Editing a nanobody against a DUF86 domain-containing protein

The surface that this nanobody covers on its target, a DUF86 domain-containing protein, is formed by two helical stretches and a short loop that follows the first of them. It is largely polar. Glutamines, serines and aspartates lie among a few aliphatic side chains on the helices, while the loop presents a glutamine, an arginine and an asparagine. Every structure, contact and binding outcome described here comes from computational prediction, and none has been measured.

The target sequence is: MSVERLNVYLQDIRQVASETIDFVQRNTKDEFLADLVRQRAVAMNLLIIGETTARIMEEFPAFVADFPDIPWVKMRGMRNRIAHGYMSINLETVWDTTQTAIPDLLDKLSLLHNWHAQGE

The starting nanobody sequence is: EVQLVESGGRLVRTGGSLRLSCAASGLDLQYFTMSWFRQAPGKEREVVADINSNGGTTWHADFVKGRFTISRDNAKNTVYLQMNSLKPEDTAVYYCARPRGTNRGTYAHWGQGTQVTVSS

Co-folded model of the target and the binder:
């Protein structure tokens, strides 16, 4: 069922966003910039969010249109920022994303309980 | 609507123990860091403890370290504060709160508070 698949995507984004916040909780920026393993774990999670967002935008355009406050385009574009070029990741942008965009995304997703597809 | 409801506050003797509960509705706590705060008469609110979304990482303020323990039961959508070796200085209204990000600068939701009074 397409509603079931949308709910799986949304649950995946919530889970991965929650993990991302947990990975950097209690870090200072300087501690994060010195921790390669944590940097890679966070970067992977941001790529997952971007890929899952791209699938939502492709498969469920009506849902996306109904919730314009969710930064769909920004989240989809995360893949290009993270994997752009050979081994080129802007760790400042990654850090800023964990402090602002990811908590904001979780807040906005927390308001989506009870959604179901309409008007197909 | 999101509601956080604290309970368990009461009068206890110095050296006594008490467990506070914070039950949530309208929000699935498993995706969020949760915090306990307290506010004594004439003082500003101060953070007491934090717990990450899965309960694997906790933080306690120095003035309660070793005496208070934050925990959570995500299946019950509830966060707890176990308070041992209580002192008169612990007298305060205790609040649970959901931080908006990875630090405690901004909070999205607050409970109404529960009064803890520690007598000499």
């Amino acid at each position: 069922m397409s509603v079931e698949r949308l709910n799986v995507y949304l649950q995946d984004i919530r889970q991965v966003a929650s993990e991302t916040i947990d990975f950097v909780q209690r870090n200072t920026k300087d501690e994060f910039l010195a921790d390669l393993v944590r940097q890679r774990a966070v970067a992977m999670n941001l790529l997952i969010i971007g890929e899952t967002t791209a699938r939502i935008m492709e498969e469920f355009p009506a849902f996306v249109a109904d919730f314009p406050d969710i930064p769909w385009v920004k989240m989809r574009g995360m893949r290009n920022r993270i994997a752009h070029g050979y081994m080129s990741i802007n760790l400042e942008t990654v850090w800023d994303t964990t402090q602002t965009a990811i908590p904001d995304l979780l807040d906005k997703l927390s308001l989506l309980h009870n959604w179901h597809a309409q008007g197909e | 609507e999101v509601q956080l409801v604290e309970s368990g506050g009461r009068l206890v003797r110095t050296g006594g123990s008490l467990r506070l509960s914070c039950a949530a509705s309208g929000l699935d706590l498993q995706y969020f860091t949760m915090s306990w705060f307290r506010q004594a008469p004439g003082k500003e609110r101060e953070v007491v403890a934090d717990i990450n979304s899965n309960g694997g990482t906790t933080w306690h303020a120095d003035f309660v370290k070793g005496r208070f323990t934050i925990s959570r039961d995500n299946a019950k959508n509830t966060v707890y504060l176990q308070m041992n070796s209580l002192k008169p200085e612990d007298t305060a209204v205790y609040y649970c709160a959901r931080p908006r990000g990875t630090n405690r600068g901004t909070y999205a939701h607050w409970g109404q508070g529960t009064q803890v009074t520690v007598s000499s």

Residues are numbered sequentially along each chain, without an antibody numbering scheme. In the starting model, the binder's CDR1 spans both helical stretches, with Y31 against target R14, Q15 and S18, and F32 against target L106 and S110. CDR2 meets target S18, D22 and R26, while R98 and R100 of CDR3 form salt bridges with target D107. Each variant is made from, and compared with, the best design so far, called the reference.

The first variant carries S53K in CDR2, and predicted binding is greatly reduced. The serine hydrogen-bonds to target S18 and D22, and its backbone also bonds to D22. With lysine, the nanobody cannot be placed confidently. A positive charge might seem to suit the aspartate, but a long side chain probably cannot reproduce the close fit of a small hydroxyl.

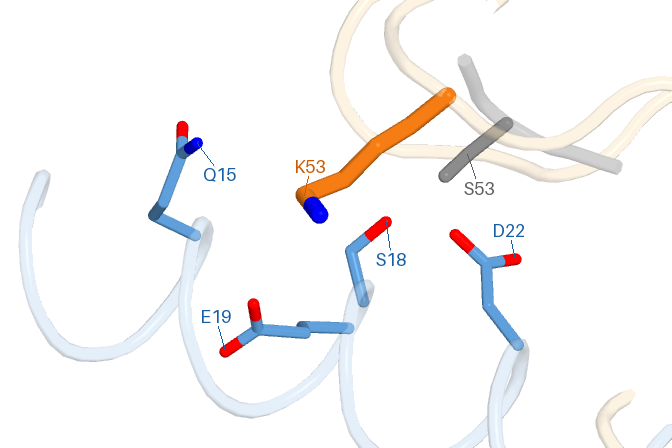
S53K beside target Q15, S18, E19 and D22, with the old side chain in gray, the new one in orange and target residues in blue. In every panel, a dashed line is a polar contact in that particular model; the text follows the consensus of the predictions, so the two can differ.

Combining N52Y and S53G in CDR2 with G101P in CDR3 gives a much poorer predicted binder. In the reference, N52 rests against target D22, S53 supplies its hydrogen bonds, and G101 grazes target P103. No reliable arrangement emerges for the variant. Added bulk, a lost hydroxyl or a stiffened loop could each be responsible.

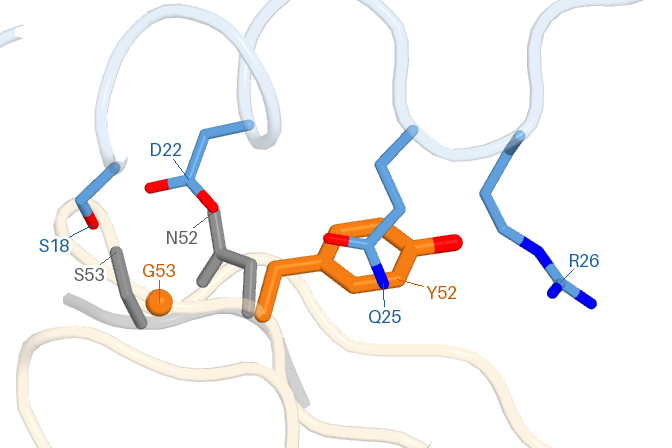
S53G and N52Y, laid onto the earlier design's pose, with target S18, D22, Q25 and R26.

N52K, made alone in CDR2, is predicted to weaken binding. The asparagine's contact with target D22 gives way to an uncertain binding geometry. As at position 53, a lysine near this aspartate brings no benefit, which suggests that fit matters more here than complementary charge.

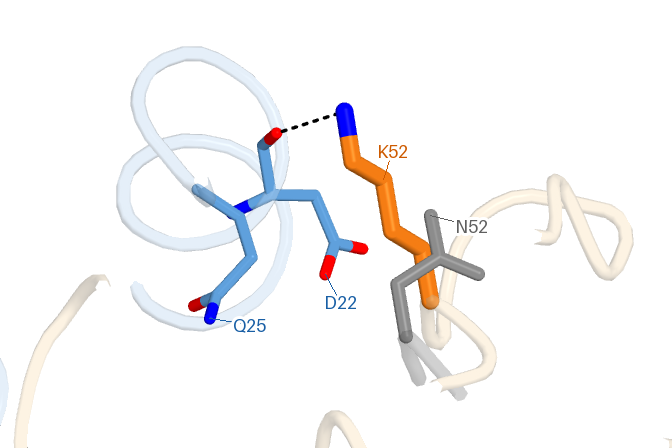
N52K with target D22 and Q25.

With N52T, the modelled interaction gets stronger. Threonine lies against target D22 as asparagine did, and its compact, branched side chain may suit the space better than lysine. The contacts do not explain the gain, however: binder S53 and the backbone of binder Y31 lose hydrogen bonds to target S18, and binder T33 loses its bond to target Q25. N52T is carried forward.

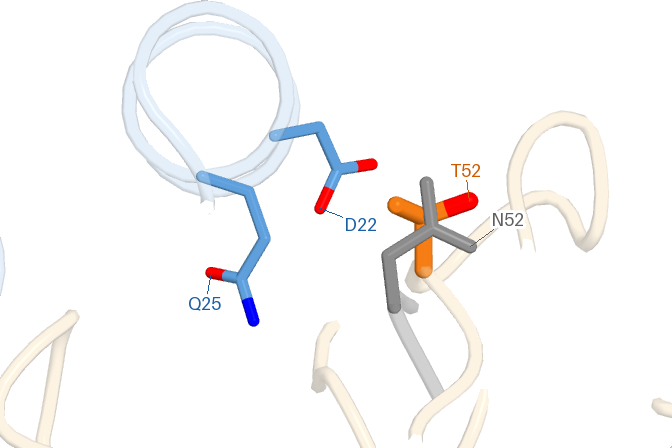
N52T with target D22 and Q25.

The next variant joins T33L in CDR1, S53N in CDR2 and G101N in CDR3, and the result is a predicted loss. Beforehand, T33 lightly contacts target D22 and Q25, S53 hydrogen-bonds to target D22, and G101 skims target I21, Q25 and P103. The new complex is too uncertain to read, and no single edit can be blamed.

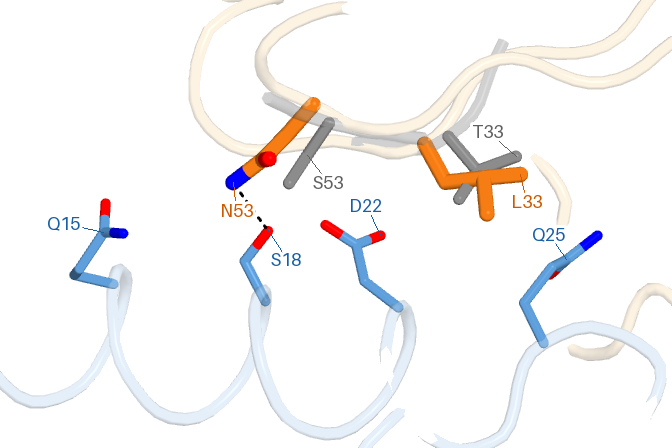
S53N and T33L with target Q15, S18, D22 and Q25.

N54Y in CDR2 makes the modelled interaction far weaker. The asparagine only brushes target D22, yet the tyrosine variant has no dependable placement. Since there is little direct contact to lose, the ring may instead crowd the helix or disturb the shape of CDR2.

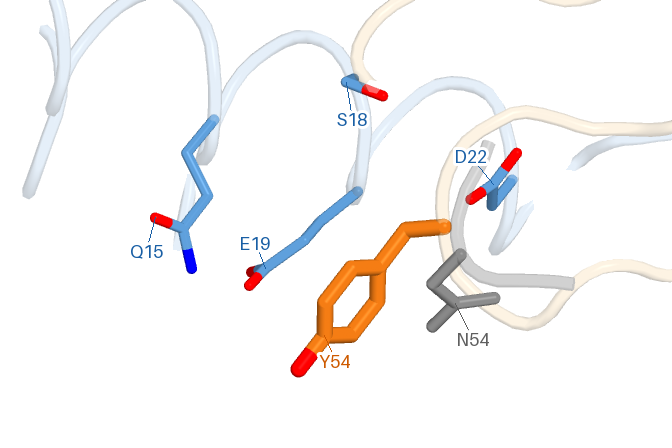
N54Y with target Q15, S18, E19 and D22.

T33I in CDR1 produces a large predicted gain. Where threonine made marginal contact with target D22 and Q25, isoleucine sits against target I21 and Q25. It keeps threonine's branching and adds hydrocarbon, plausibly covering a nonpolar patch. Target Q25 also gains hydrogen bonds with binder D50 and the backbone of binder N103, as well as contact with binder T102. In exchange, T102 loses its bond to target Q99, and binder R104 no longer lies against target R26. This variant becomes the reference.

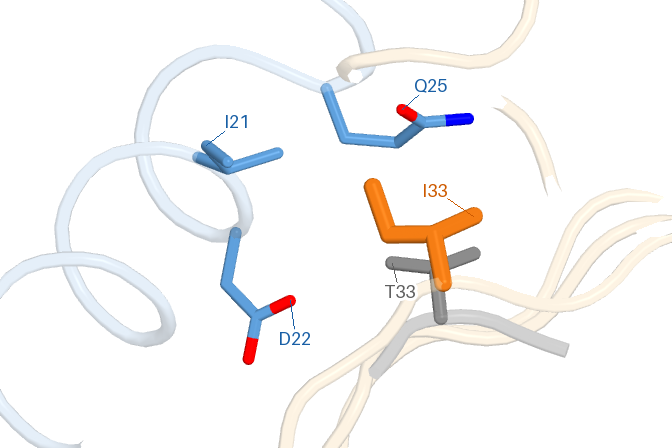
T33I with target I21, D22 and Q25.

When R100H, T102A and N103S are introduced together in CDR3, predicted binding is improved. H100 replaces the arginine's salt bridge to target D107 with a hydrogen bond and settles against target P103 and D104. A102 keeps contact with target Q25 but gives up target V24, while S103 preserves the side-chain and backbone hydrogen bonds to Q25. Binder R104 gains a bond to the backbone of V24. Smaller residues may let the loop seat more closely, although their separate contributions are unknown. All three edits join N52T and T33I in the reference.

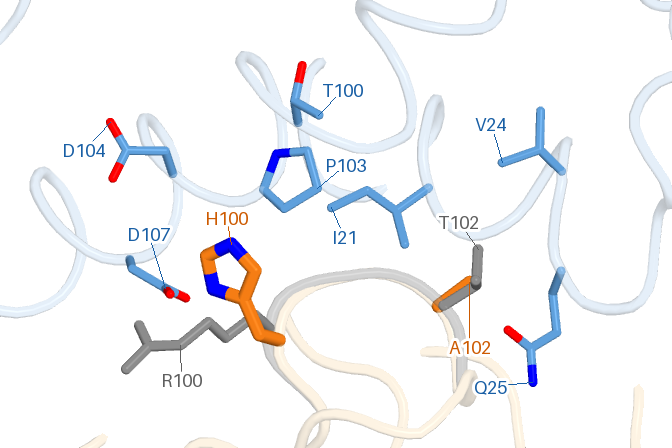
R100H and T102A with target I21, V24, Q25, P103, D104 and D107.

The CDR3 edit P99R yields a poorer predicted binder. Proline has no consistent target contact, whereas arginine hydrogen-bonds to target Q25 but brings its positive charge near target R26. Binder D50 and S103 lose their bonds to Q25, though binder Y31 gains contact with target L106. Repulsion and the displacement of existing partners probably outweigh the additions.

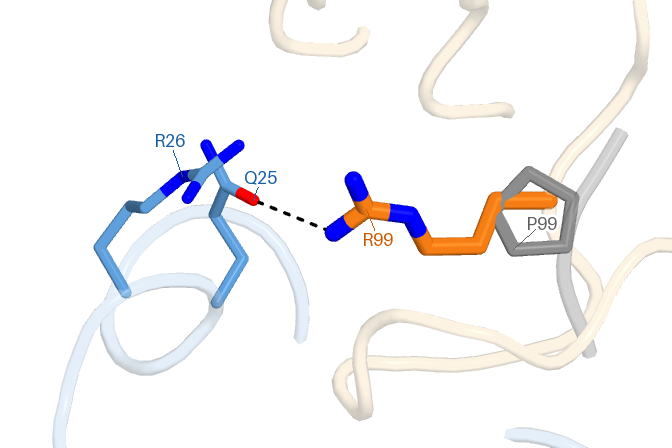
P99R with target Q25 and R26.

S53Y in CDR2 is predicted to weaken binding severely. In the current reference the serine bonds to both target S18 and D22, and with tyrosine no trustworthy complex is obtained. Taken with S53K, this suggests that the position has little room for a large side chain, even one bearing a hydroxyl.

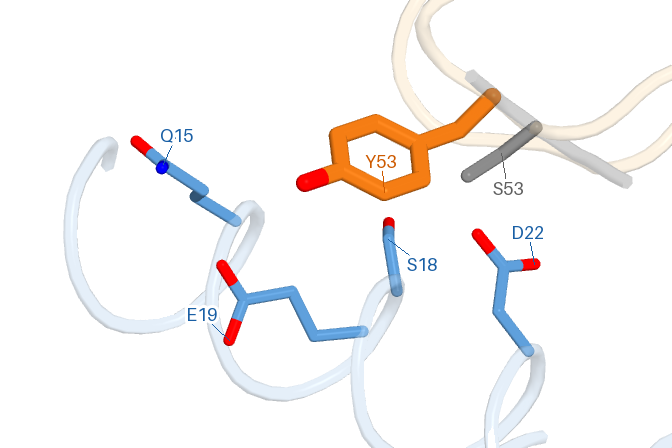
S53Y with target Q15, S18, E19 and D22.

For D50G in CDR2, the predicted loss is large. The aspartate forms a salt bridge with target R26 and a hydrogen bond with target Q25. Glycine has no side chain to do either, and the nanobody's position becomes uncertain, so this carboxylate appears to anchor the binder to the target loop.

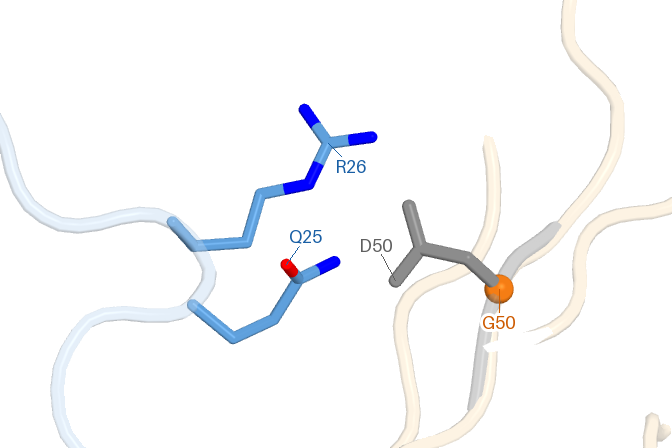
D50G, laid onto the earlier design's pose, with target Q25 and R26.

With S103Q in CDR3, the modelled interaction gets much weaker. Serine bonds to target Q25, whereas the longer glutamine lies along target R26 and N27 and bonds to the N27 backbone. Neighbouring binder R104 loses its hydrogen bonds to target V24, N27 and Q99. The glutamine seems to intrude on the site that the arginine otherwise occupies.

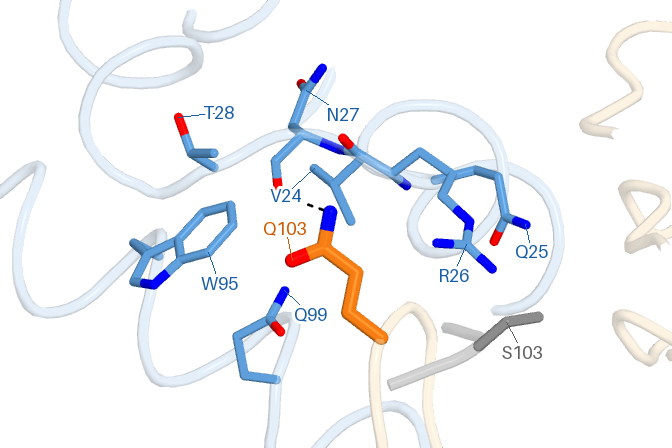
S103Q with target V24, Q25, R26, N27 and Q99.

A102D in CDR3 sharply reduces predicted binding. Alanine's methyl group rests on target Q25, while the aspartate variant cannot be positioned with confidence. A likely cost is burying a charge near target I21 without a compensating partner.

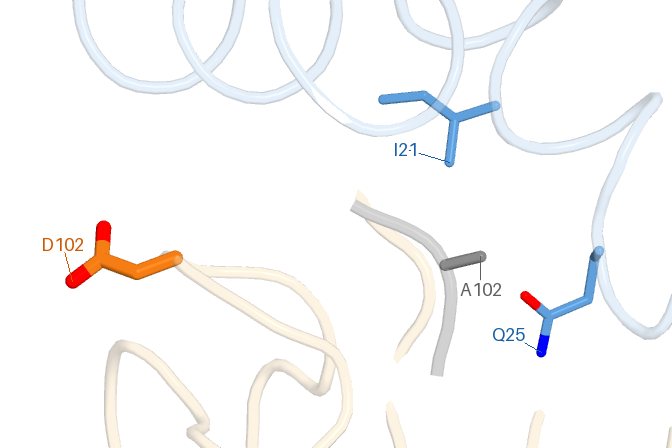
A102D, laid onto the earlier design's pose, with target I21 and Q25.

The variant with R104Y in CDR3 is a far poorer predicted binder. Arginine hydrogen-bonds to target Q99 and to the backbone of target V24 and N27. Tyrosine instead leans on target R26, and binder S103 loses its bonds to target Q25. The ring apparently cannot replace the spread of donors on a guanidinium group.

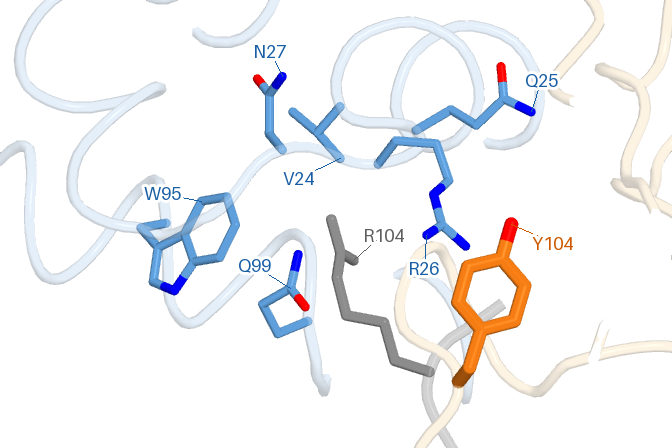
R104Y with target V24, Q25, R26, N27 and Q99.

R104S, at the same position, brings a large predicted loss. Serine makes only glancing contact with target R26 and is presumably too short to reach the arginine's partners. Binder A102 gains contact with target V24, but binder H100 loses its hold on target P103, D104 and D107, suggesting that the effect spreads along CDR3.

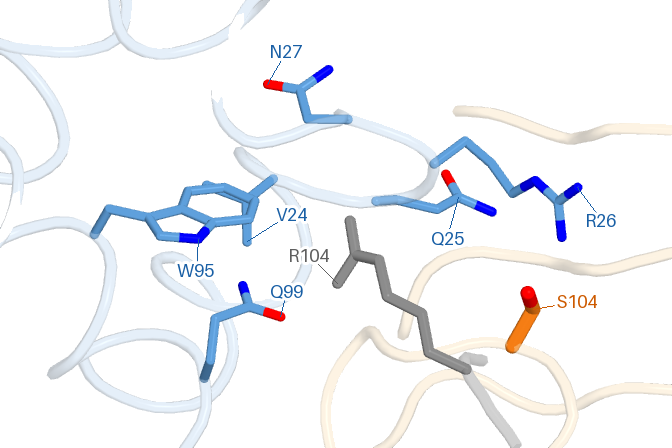
R104S with target V24, Q25, R26, N27 and Q99.

After A102L in CDR3, predicted binding is much reduced. Leucine touches more of the target than alanine does, adding I21 and Q99 to Q25. However, binder T52 loses contact with target Q25, and binder H100 with target D104. The extra bulk may prop neighbouring parts of the interface apart.

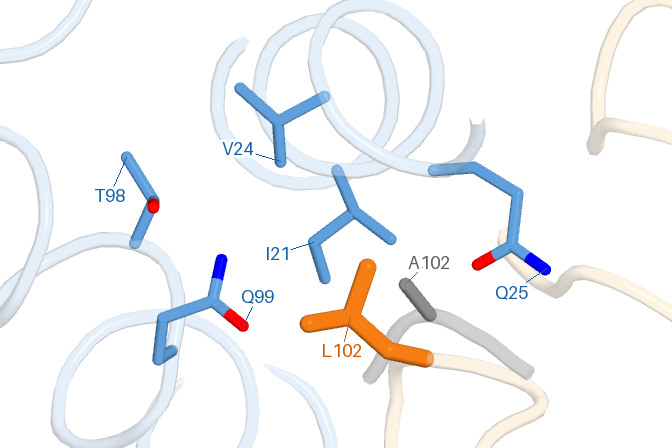
A102L with target I21, V24, Q25, T98 and Q99.

R104K in CDR3 is predicted to weaken binding greatly. Lysine keeps the charge but finds no lasting contact in place of the bonds to target V24, N27 and Q99. Binder T52 and the backbone of binder S103 also disengage from target Q25, and binder H100 from target D104. All three replacements at this position point to a need for arginine's reach and hydrogen-bonding geometry.

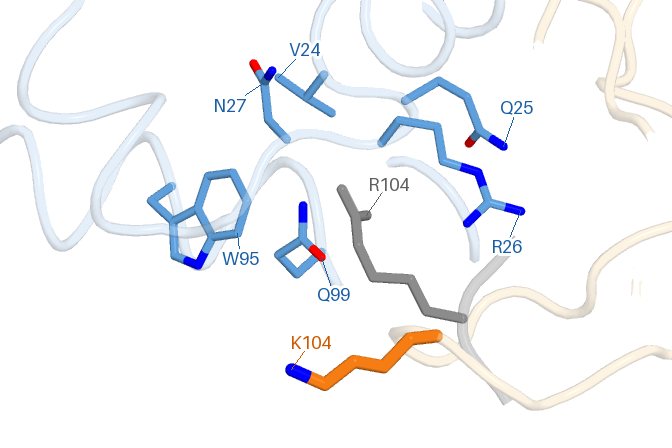
R104K with target V24, Q25, R26, N27 and Q99.

The best design overall therefore carries T33I, N52T, R100H, T102A and N103S. It is a far better predicted binder than the starting nanobody, and its interface is modelled with confidence.

Its sequence is: EVQLVESGGRLVRTGGSLRLSCAASGLDLQYFIMSWFRQAPGKEREVVADITSNGGTTWHADFVKGRFTISRDNAKNTVYLQMNSLKPEDTAVYYCARPHGASRGTYAHWGQGTQVTVSS

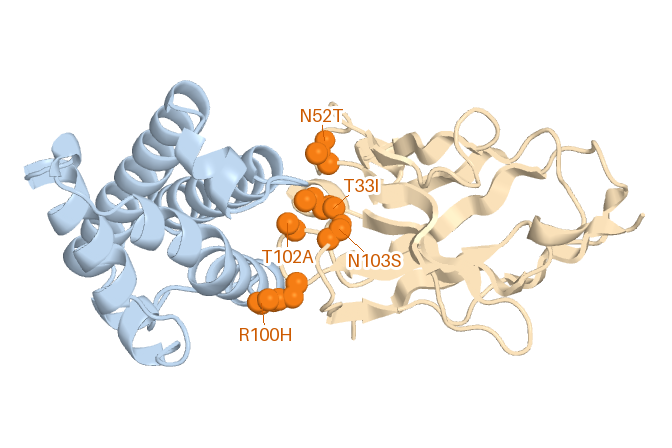
The whole final complex, with the target in pale blue, the binder in pale orange and the side chains that differ from the start as orange spheres.

The predictions favor a binder organized around target Q25 and its neighbours. They favor isoleucine at binder position 33, against target I21 and Q25, an aspartate at 50 to pair with target R26 and Q25, and an arginine at 104 to bond with the target backbone and Q99. Around these, compact side chains are preferred: threonine at 52 and serine at 53 beside target D22, and alanine at 102 and serine at 103 beside target Q25. Binder R98 and H100 engage target D107, although H100, A102 and S103 are supported as improvements only as a group. Binder Y31, F32 and W59 provide aromatic contacts whose importance, like that of R98, is untested.

The predictions disfavor long or bulky side chains at binder positions 52 to 54, 102 and 103, a negative charge at 102, an added positive charge near target R26, and removal of the D50 or R104 side chain. On this surface, a new contact is expected to be a poor trade when it displaces the hydrogen bonds already made around the target loop.